# Reading Mutations in a Minibinder for a Hemin Transporter ATPase

Target, the ATPase component of an ABC-type hemin transport system from Tistrella: MLSLTRVTCRRGGRTLVDEADLDIQPGRLVAILGCNGAGKSTLLGLATGAIRPDGGRVALDGVSLERIPAGKLALRRAVMGQADMLGFAFTAAEVVALGRAPFRGIATPDEDAVAIRQAMADTGIGPLADRIVTRLSGGERRRVQLARTLAQAAGCRAEPGTRALLLDEPNAALDIARQRDLARVMRQAADGGLAVAAVLHDPDLAAAVADEVVLMRAGRILDRGAPARVLTAAALDAVYDVTAHVVLDGTTGRPRIGFSWL

Starting binder, 80 residues: MKKLKIIITEEELIKASEKFDLEELGLEFKILSEEKNEYVADFTPEEFKDIKKKMREALEEAGKKGDLDAAEEAASFLKL

Modelled complex:
């Protein structure tokens, strides 16, 4: 399990995350929601170990991240950040293969090949394999980036324990069909045993895929739990300052969320 | 012989240099515009094959050290 206990992060005299508690369990998908500036990417950065907390602690299977060397941490968690792809003329296949770099000398060549092949299949980038990434659309580059991240998250047999997949706005620049594909990929990753956390902007998408949602505002977690309990019209209005309409799906029990535009 | 170019701002050059030894990669940046604080590295397509190989090796090494995301961000400034 990847756990955050009363985690605080301050920068430039501002508290960006204030005493946050969060557990990201194997086989579970956590969606982090809130307006821009609410602390979502900072909270994810603390969970990845990219940002050192000023208070509290982040632990992987009970071991504080500050005690885990970065190379060892890379074997157990994969991060898809907001940053664009590198500017060199690598093919999509070459970029995906970089996800296996942490496992050099640890995983077998067969493990690497399977991880790469599965990641490319799951993200639908097989037809793009030989394309130069600088010539891809933004959405295509995001899918290549997701595939690289999935190749890393596949791990290896030599390194047991929690494997985490941490995604910062992975659906950016995606059309509706590609967002559905992303939802399926994230759900499949969690169902396959990964500890998954994703910063998402769309509460309706989050309600469809998540086991737990986290609502953030002004650096604090206002509520967390099952989507049906947390994603109420009142809570969404308080977080987004927009009138929300929430109906529970009679078949799944999951919320469906719309907003008043006028 | 046709040259390839990478043009980068001073700020971007500093950020890329934090993660890569650009000279070891085969990238030699010279001032292009003092007014815009821009630098340029010129190379042939043949030189680029070697630069690309070295960059891949550097990114693989960063991945082994758990620094891949930061290295990819720094490499994003080296646009062709």
């Amino acid at each position: 399990m990847l756990s955050l206990t009363r985690v605080t992060c301050r920068r430039g005299g501002r508290t960006l995350v204030d005493e946050a508690d969060l557990d990201i369990q194997p086989g579970r998908l956590v969606a982090i929601l809130g307006c821009n500036g609410a602390g979502k990417s900072t909270l994810l950065g603390l969970a990845t170990g990219a940002i050192r907390p000023d208070g509290g602690r982040v632990a992987l299977d009970g071991v504080s991240l500050e005690r885990i060397p970065a190379g060892k941490l890379a074997l157990r968690r994969a991060v898809m950040g907001q940053a664009d792809m590198l500017g060199f003329a690598f093919t999509a296949a070459e970029v995906v293969a970089l996800g296996r770099a942490p496992f050099r000398g640890i995983a077998t060549p067969d493990e690497d090949a399977v991880a790469i092949r599965q990641a490319m299949a799951d993200t639908g980038i097989g037809p793009l394999a030989d394309r130069i990434v600088t010539r891809l659309s933004g959405g295509e580059r995001r899918r290549v980036q997701l595939a690289r991240t999935l190749a890393q998250a596949a791990g290896c047999r030599a390194e047991p324990g929690t494997r985490a997949l941490l995604l910062d706005e992975p659906n950016a620049a995606l059309d509706i069909a590609r967002q559905r594909d992303l939802a399926r990929v994230m759900r499949q990753a969690a169902d396959g045993g990964l500890a998954v956390a994703a910063v998402l902007h769309d509460p309706d998408l989050a309600a469809a895929v998540a086991d737990e949602v986290v609502l953030m505002r002004a650096g604090r977690i206002l509520d967390r739990g099952a989507p049906a309990r947390v994603l109420t019209a009142a809570a969404l209005d308080a977080v987004y300052d927009v009138t929300a309409h929430v109906v529970l799906d009679g078949t799944t029990g999951r919320p469906r969320i719309g907003f008043s535009w006028l | 012989m046709k040259k390839l170019k990478i043009i980068i701002t001073e700020e971007e050059l500093i950020k890329a240099s934090e993660k890569f030894d650009l000279e070891e990669l085969g990238l030699e940046f010279k001032i292009l515009s003092e007014e815009k604080n821009e630098y340029v590295a010129d190379f042939t397509p043949e030189e680029f094959k070697d630069i690309k190989k070295k960059m891949r090796e550097a990114l693989e090494e960063a991945g082994k050290k758990g620094d891949l995301d930061a290295a990819e961000e720094a490499a994003s400034f080296l646009k062709l």

The target site combines a largely hydrophobic loop, including M85, L86, F88 and F90, with helical residues such as E94, L98 and R148. Another loop supplies R104. The binder meets this surface mainly through its second and third helices.

All structures and binding changes here come from computation, with none measured. Each mutant is built on the current lead, the best design so far, and compared with it. Mutations are always in the binder.

## 1. Position 56

Q: Is R to L at position 56 better, worse or the same for binding?

A: About the same, by prediction. Leucine keeps this helix 2 position against target F90 and also reaches L98, but the lead stays unchanged.

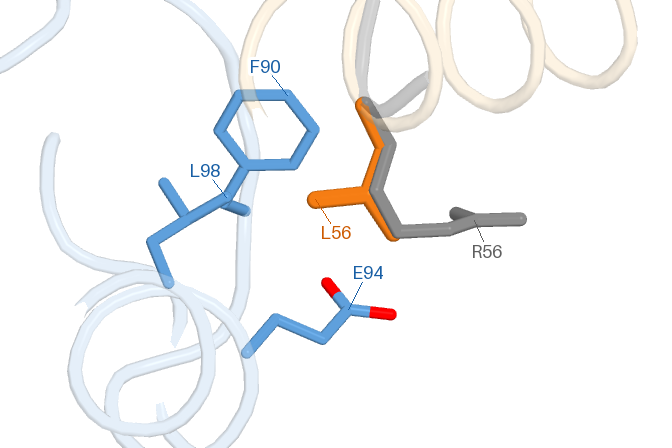
R to L at position 56, with the old side chain gray, the new one orange, and target F90, E94 and L98 blue. Throughout, dashed lines are the polar contacts of just the one model drawn; the description keeps to bonds found in a majority of the models.

## 2. Positions 6, 66 and 68

Q: With I to F at position 6, G to S at 66 and L to Q at 68, does the binder gain or lose affinity?

A: It loses predicted affinity. In the lead, I6 grazes target F88, G66 skims target A70, G71 and A74, and L68 rests against target R148. The mutant cannot be placed reliably, and no single mutation can be blamed.

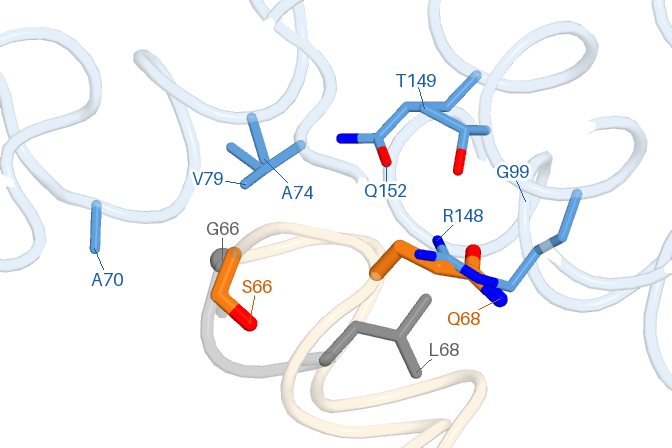
L to Q at position 68 and G to S at 66, laid onto the lead's pose near target A70, A74 and R148.

## 3. Position 6

Q: Can I to V at position 6 be regarded as beneficial?

A: No, it is predicted to be detrimental. I6, in the first strand, only brushes target F88, yet shortening it leaves the binding arrangement uncertain. It may help support the binder's own fold.

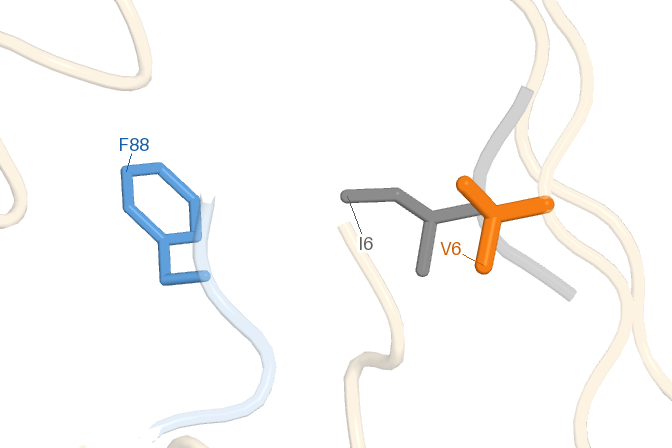
I to V at position 6, with target F88.

## 4. Position 75

Q: How does A to L at position 75 change binding?

A: It leaves predicted binding about as is. Alanine in helix 3 lightly touches target L86 and G87. Leucine finds no lasting partner, and binder M55 loses contact with target F90. The mutation is not kept.

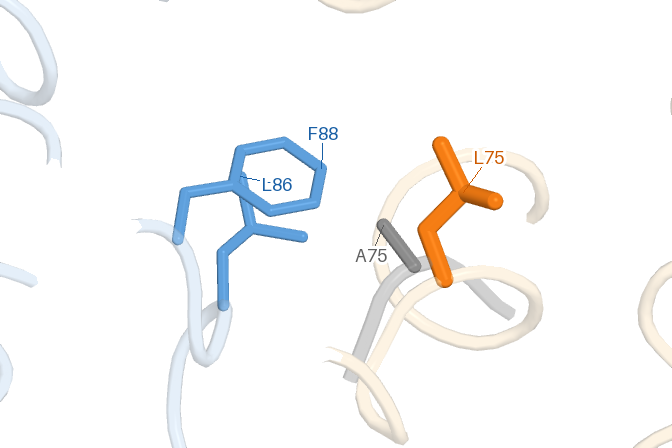
A to L at position 75, with target L86 and F88.

## 5. Position 69

Q: Is D to N at position 69 better, worse or the same?

A: Better, by prediction, and it becomes the current lead. Aspartate's salt bridge to target R148 gives way to a hydrogen bond with the backbone of target V79. Asparagine's amide can donate such a bond, which may explain the gain. At the binder's tail, L80 replaces L78 against target F88 and forms a backbone hydrogen bond with target G87.

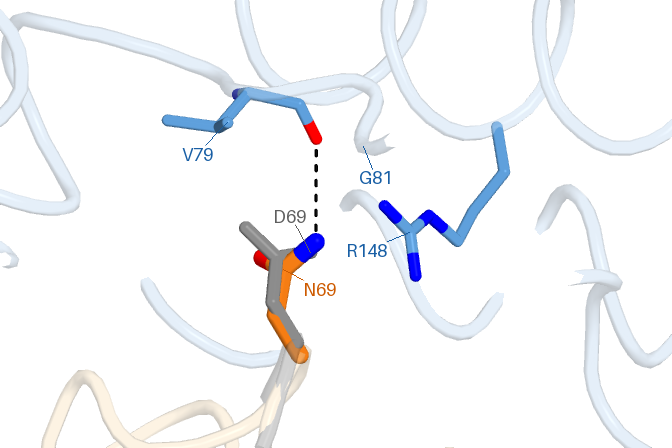
D to N at position 69, with target V79, G81 and R148.

## 6. Position 68

Q: Does L to V at position 68 gain or lose affinity?

A: It loses a great deal of predicted affinity. Leucine in helix 3 lies against target L98 and R148, whereas the mutant has no dependable placement. Valine is shorter and less suited to helices, so reach and helix stability may both suffer.

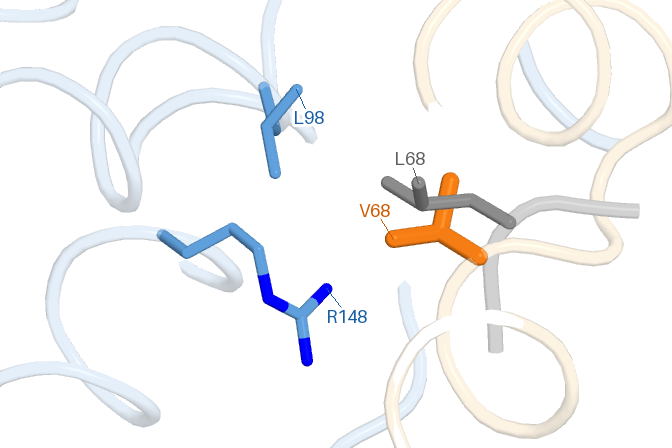
L to V at position 68, with target L98 and R148.

## 7. Position 56

Q: With binder N69 in place, is R to L at position 56 beneficial?

A: Yes, it is predicted to help, and the lead adopts it. Leucine again adds target L98 to the F90 contact, plausibly suiting those nonpolar side chains. Binder L78 returns to target F88 as L80 lets go. The same local contacts bring no gain in mutant 1, so the surrounding sequence appears to matter.

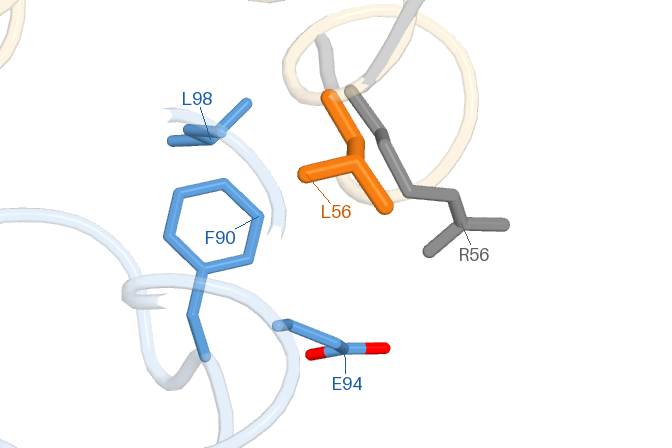
R to L at position 56, with target F90, E94 and L98.

## 8. Positions 52, 60 and 78

Q: How do K to L at position 52, E to I at 60 and L to H at 78 change binding?

A: They erode predicted binding severely, leaving no trustworthy bound structure. In the lead, K52 hydrogen-bonds to the target's A89 backbone, leans on F90 and pairs with E94. Binder E60 pairs with target R104, and binder L78 meets target F88. Removing both salt bridges may contribute, but the effects are not separated.

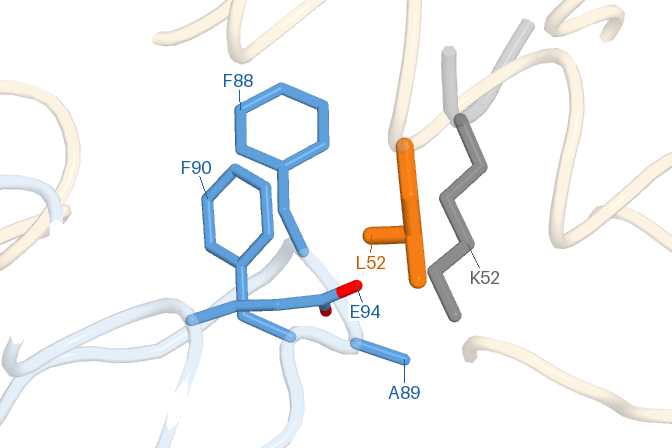
K to L at position 52, with target F88, A89, F90 and E94.

## 9. Position 72

Q: Is E to D at position 72 better, worse or the same?

A: About the same in predicted binding, so the lead stands. The shorter acid keeps the salt bridge to target R148 and gives up contact with target M85, apparently at little cost.

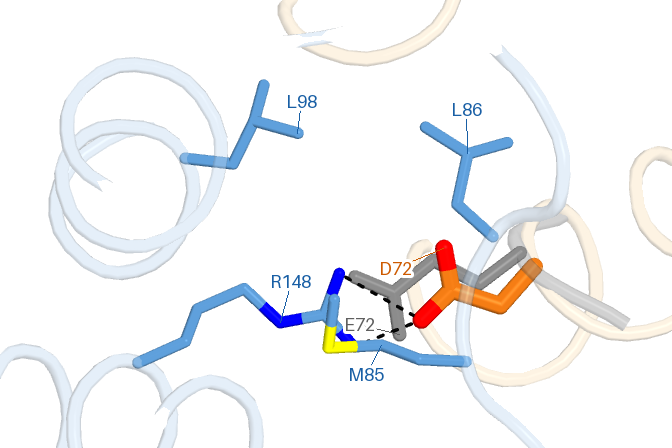
E to D at position 72, with target M85 and R148.

## 10. Positions 59 and 64

Q: With L to S at position 59 and K to T at 64, is affinity gained or lost?

A: Predicted affinity falls sharply. In the lead, L59 nestles against target F90 and L98, while K64 touches target R104. The mutant has no reliable fit. Small, polar serine would probably cover that hydrophobic patch poorly, though this pair does not isolate it.

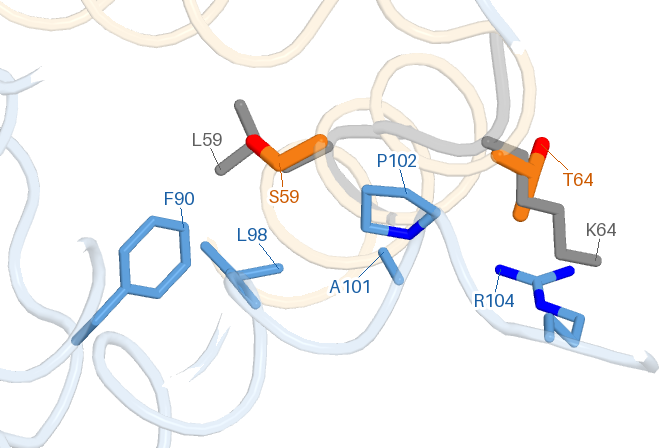
L to S at position 59 and K to T at 64, with target F90, L98 and R104.

## 11. Positions 60 and 78

Q: Are E to N at position 60 and L to T at 78 beneficial?

A: No, they are predicted to be inconsequential and are not kept. Position 60 trades its salt bridge with target R104 for packing against A101 and R104. Binder E57 takes over the bridge, perhaps compensating. Position 78 leaves target F88 and just grazes G87.

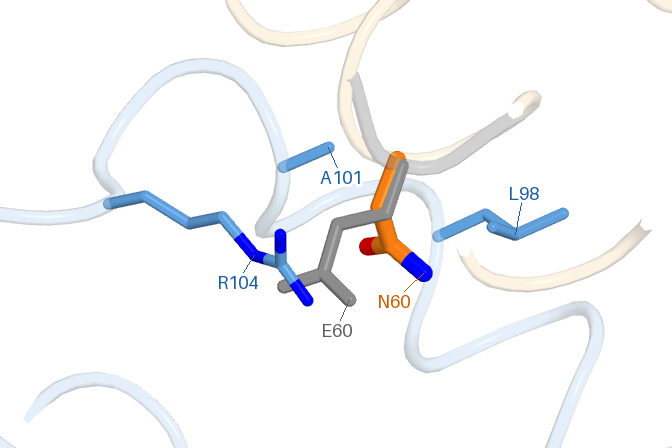
E to N at position 60, with target L98, A101 and R104.

## 12. Position 75

Q: What does A to H at position 75 do to binding?

A: It erodes predicted binding. Histidine presses on target L86, which alanine only brushes. Binder K52 and L80 gain contact with target F88, while binder I51 loses it. These contacts do not explain the decline.

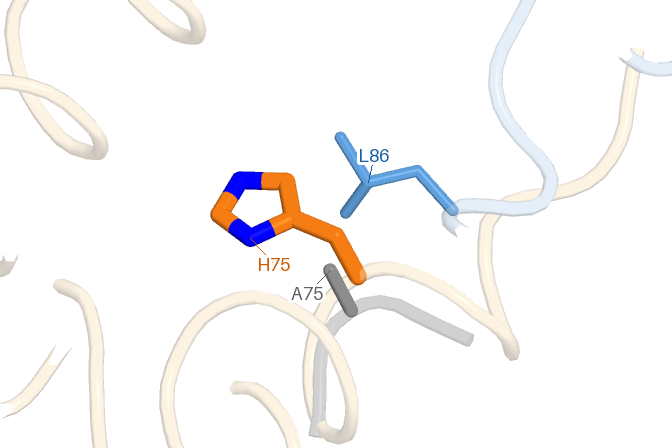
A to H at position 75, with target L86.

## 13. Positions 64 and 78

Q: Is the mutant with K to T at position 64 and L to M at 78 better, worse or the same?

A: About the same, by prediction, and the lead holds. Threonine keeps the contact with target R104, and methionine the one with target F88. Tolerance of threonine here points to serine 59 as the likelier problem in mutant 10.

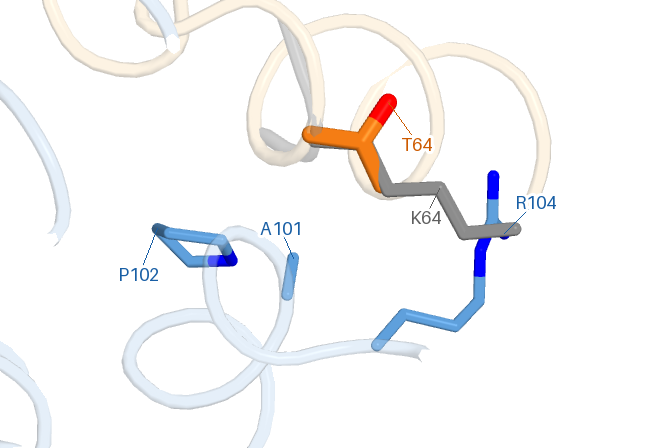
K to T at position 64, with target A101, P102 and R104.

## 14. Positions 59, 68 and 76

Q: Do L to I at position 59, L to D at 68 and S to R at 76 raise or lower affinity?

A: They lower predicted affinity greatly, and no convincing complex emerges. Both original leucines touch target L98, while binder S76 skims target L86 and G87. A charge beside that nonpolar L98 is a plausible cause, given position 68's sensitivity in mutant 6, but the other mutations may contribute.

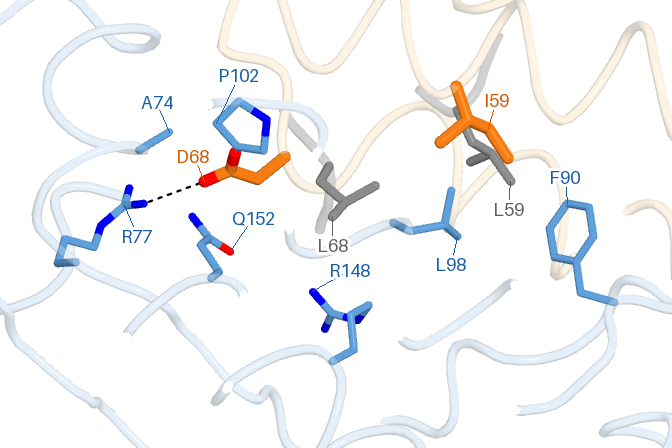
L to D at position 68 and L to I at 59, with target F90, L98 and R148.

## 15. Positions 56, 60 and 72

Q: Can L to Q at position 56, E to F at 60 and E to M at 72 be regarded as beneficial?

A: Yes, together they improve predicted binding and give the new lead. Two acids surrender their salt bridges: F60 now lies against target L98, A101 and R104, and M72 against target M85, L98 and R148. Binder Q56 keeps target F90 but loses L98.

Elsewhere, binder E57 and E61 pair with target R104, binder N69 reaches target M85, and binder L78 leaves target F88. Broader nonpolar coverage around target L98 may drive the gain, though no mutation earns the credit alone.

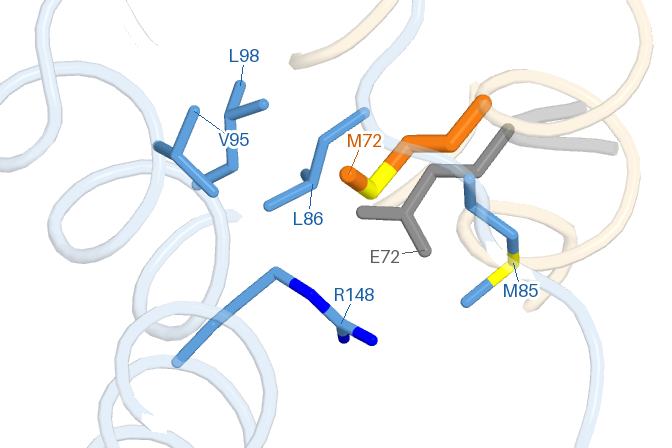
E to M at position 72, with target M85, L98 and R148.

## 16. Positions 56 and 57

Q: How do Q to I at position 56 and E to W at 57 change binding?

A: They boost predicted binding, and both join the lead. Isoleucine keeps target F90 and adds E94. Tryptophan rests against target R104 in place of a salt bridge, and aromatic rings generally suit arginine's flat, charged end. Binder L78 regains target F88, and binder K79 meets target G87. Either mutation, or both, could be responsible.

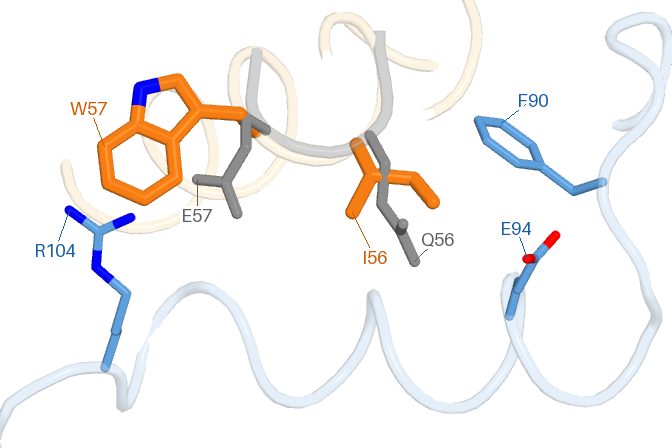
Q to I at position 56 and E to W at 57, with target F90, E94 and R104.

## 17. Position 65

Q: Is K to M at position 65 better, worse or the same?

A: Far worse, by prediction. The backbone hydrogen bond to target G71 survives. Binder K79 loses target G87, while binder K52 gains a hydrogen bond to the target's A89 backbone. These modest shifts do not account for so large a drop.

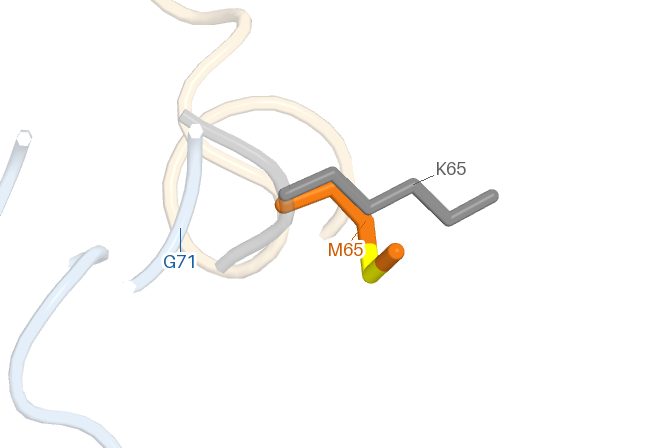
K to M at position 65, with target G71.

## What this target wants

Mutant 16 is the best design overall, with far better predicted binding than the start: MKKLKIIITEEELIKASEKFDLEELGLEFKILSEEKNEYVADFTPEEFKDIKKKMIWALFEAGKKGDLNAAMEAASFLKL

It carries R to I at position 56, E to W at 57, E to F at 60, D to N at 69 and E to M at 72, and its modelled interface is confident.

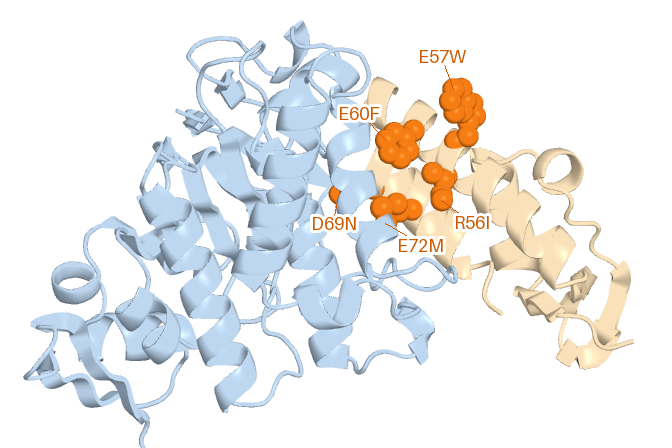
The final complex, with the target pale blue, the binder pale orange and side chains that differ from the start as orange spheres.

The predictions favor a broad hydrophobic face on the binder. F48, M55, I56 and L59 cover the target's F88 and F90 region, while binder L59, F60, L68 and M72 surround target L98. Leucine appears especially important at 68, and probably at 59. Support for I56, W57, F60 and M72 comes only from combined mutations.

They also favor selected polar partners: binder K52 for target E94, a neutral amide at 69 for the target's V79 backbone, and an acid at 61 alongside the aromatic at 57 for target R104. Binder positions 64 and 78 seem more forgiving. The predictions argue against shorter or polar residues at 59 and 68, valine at 6, histidine at 75 and methionine in place of lysine at 65.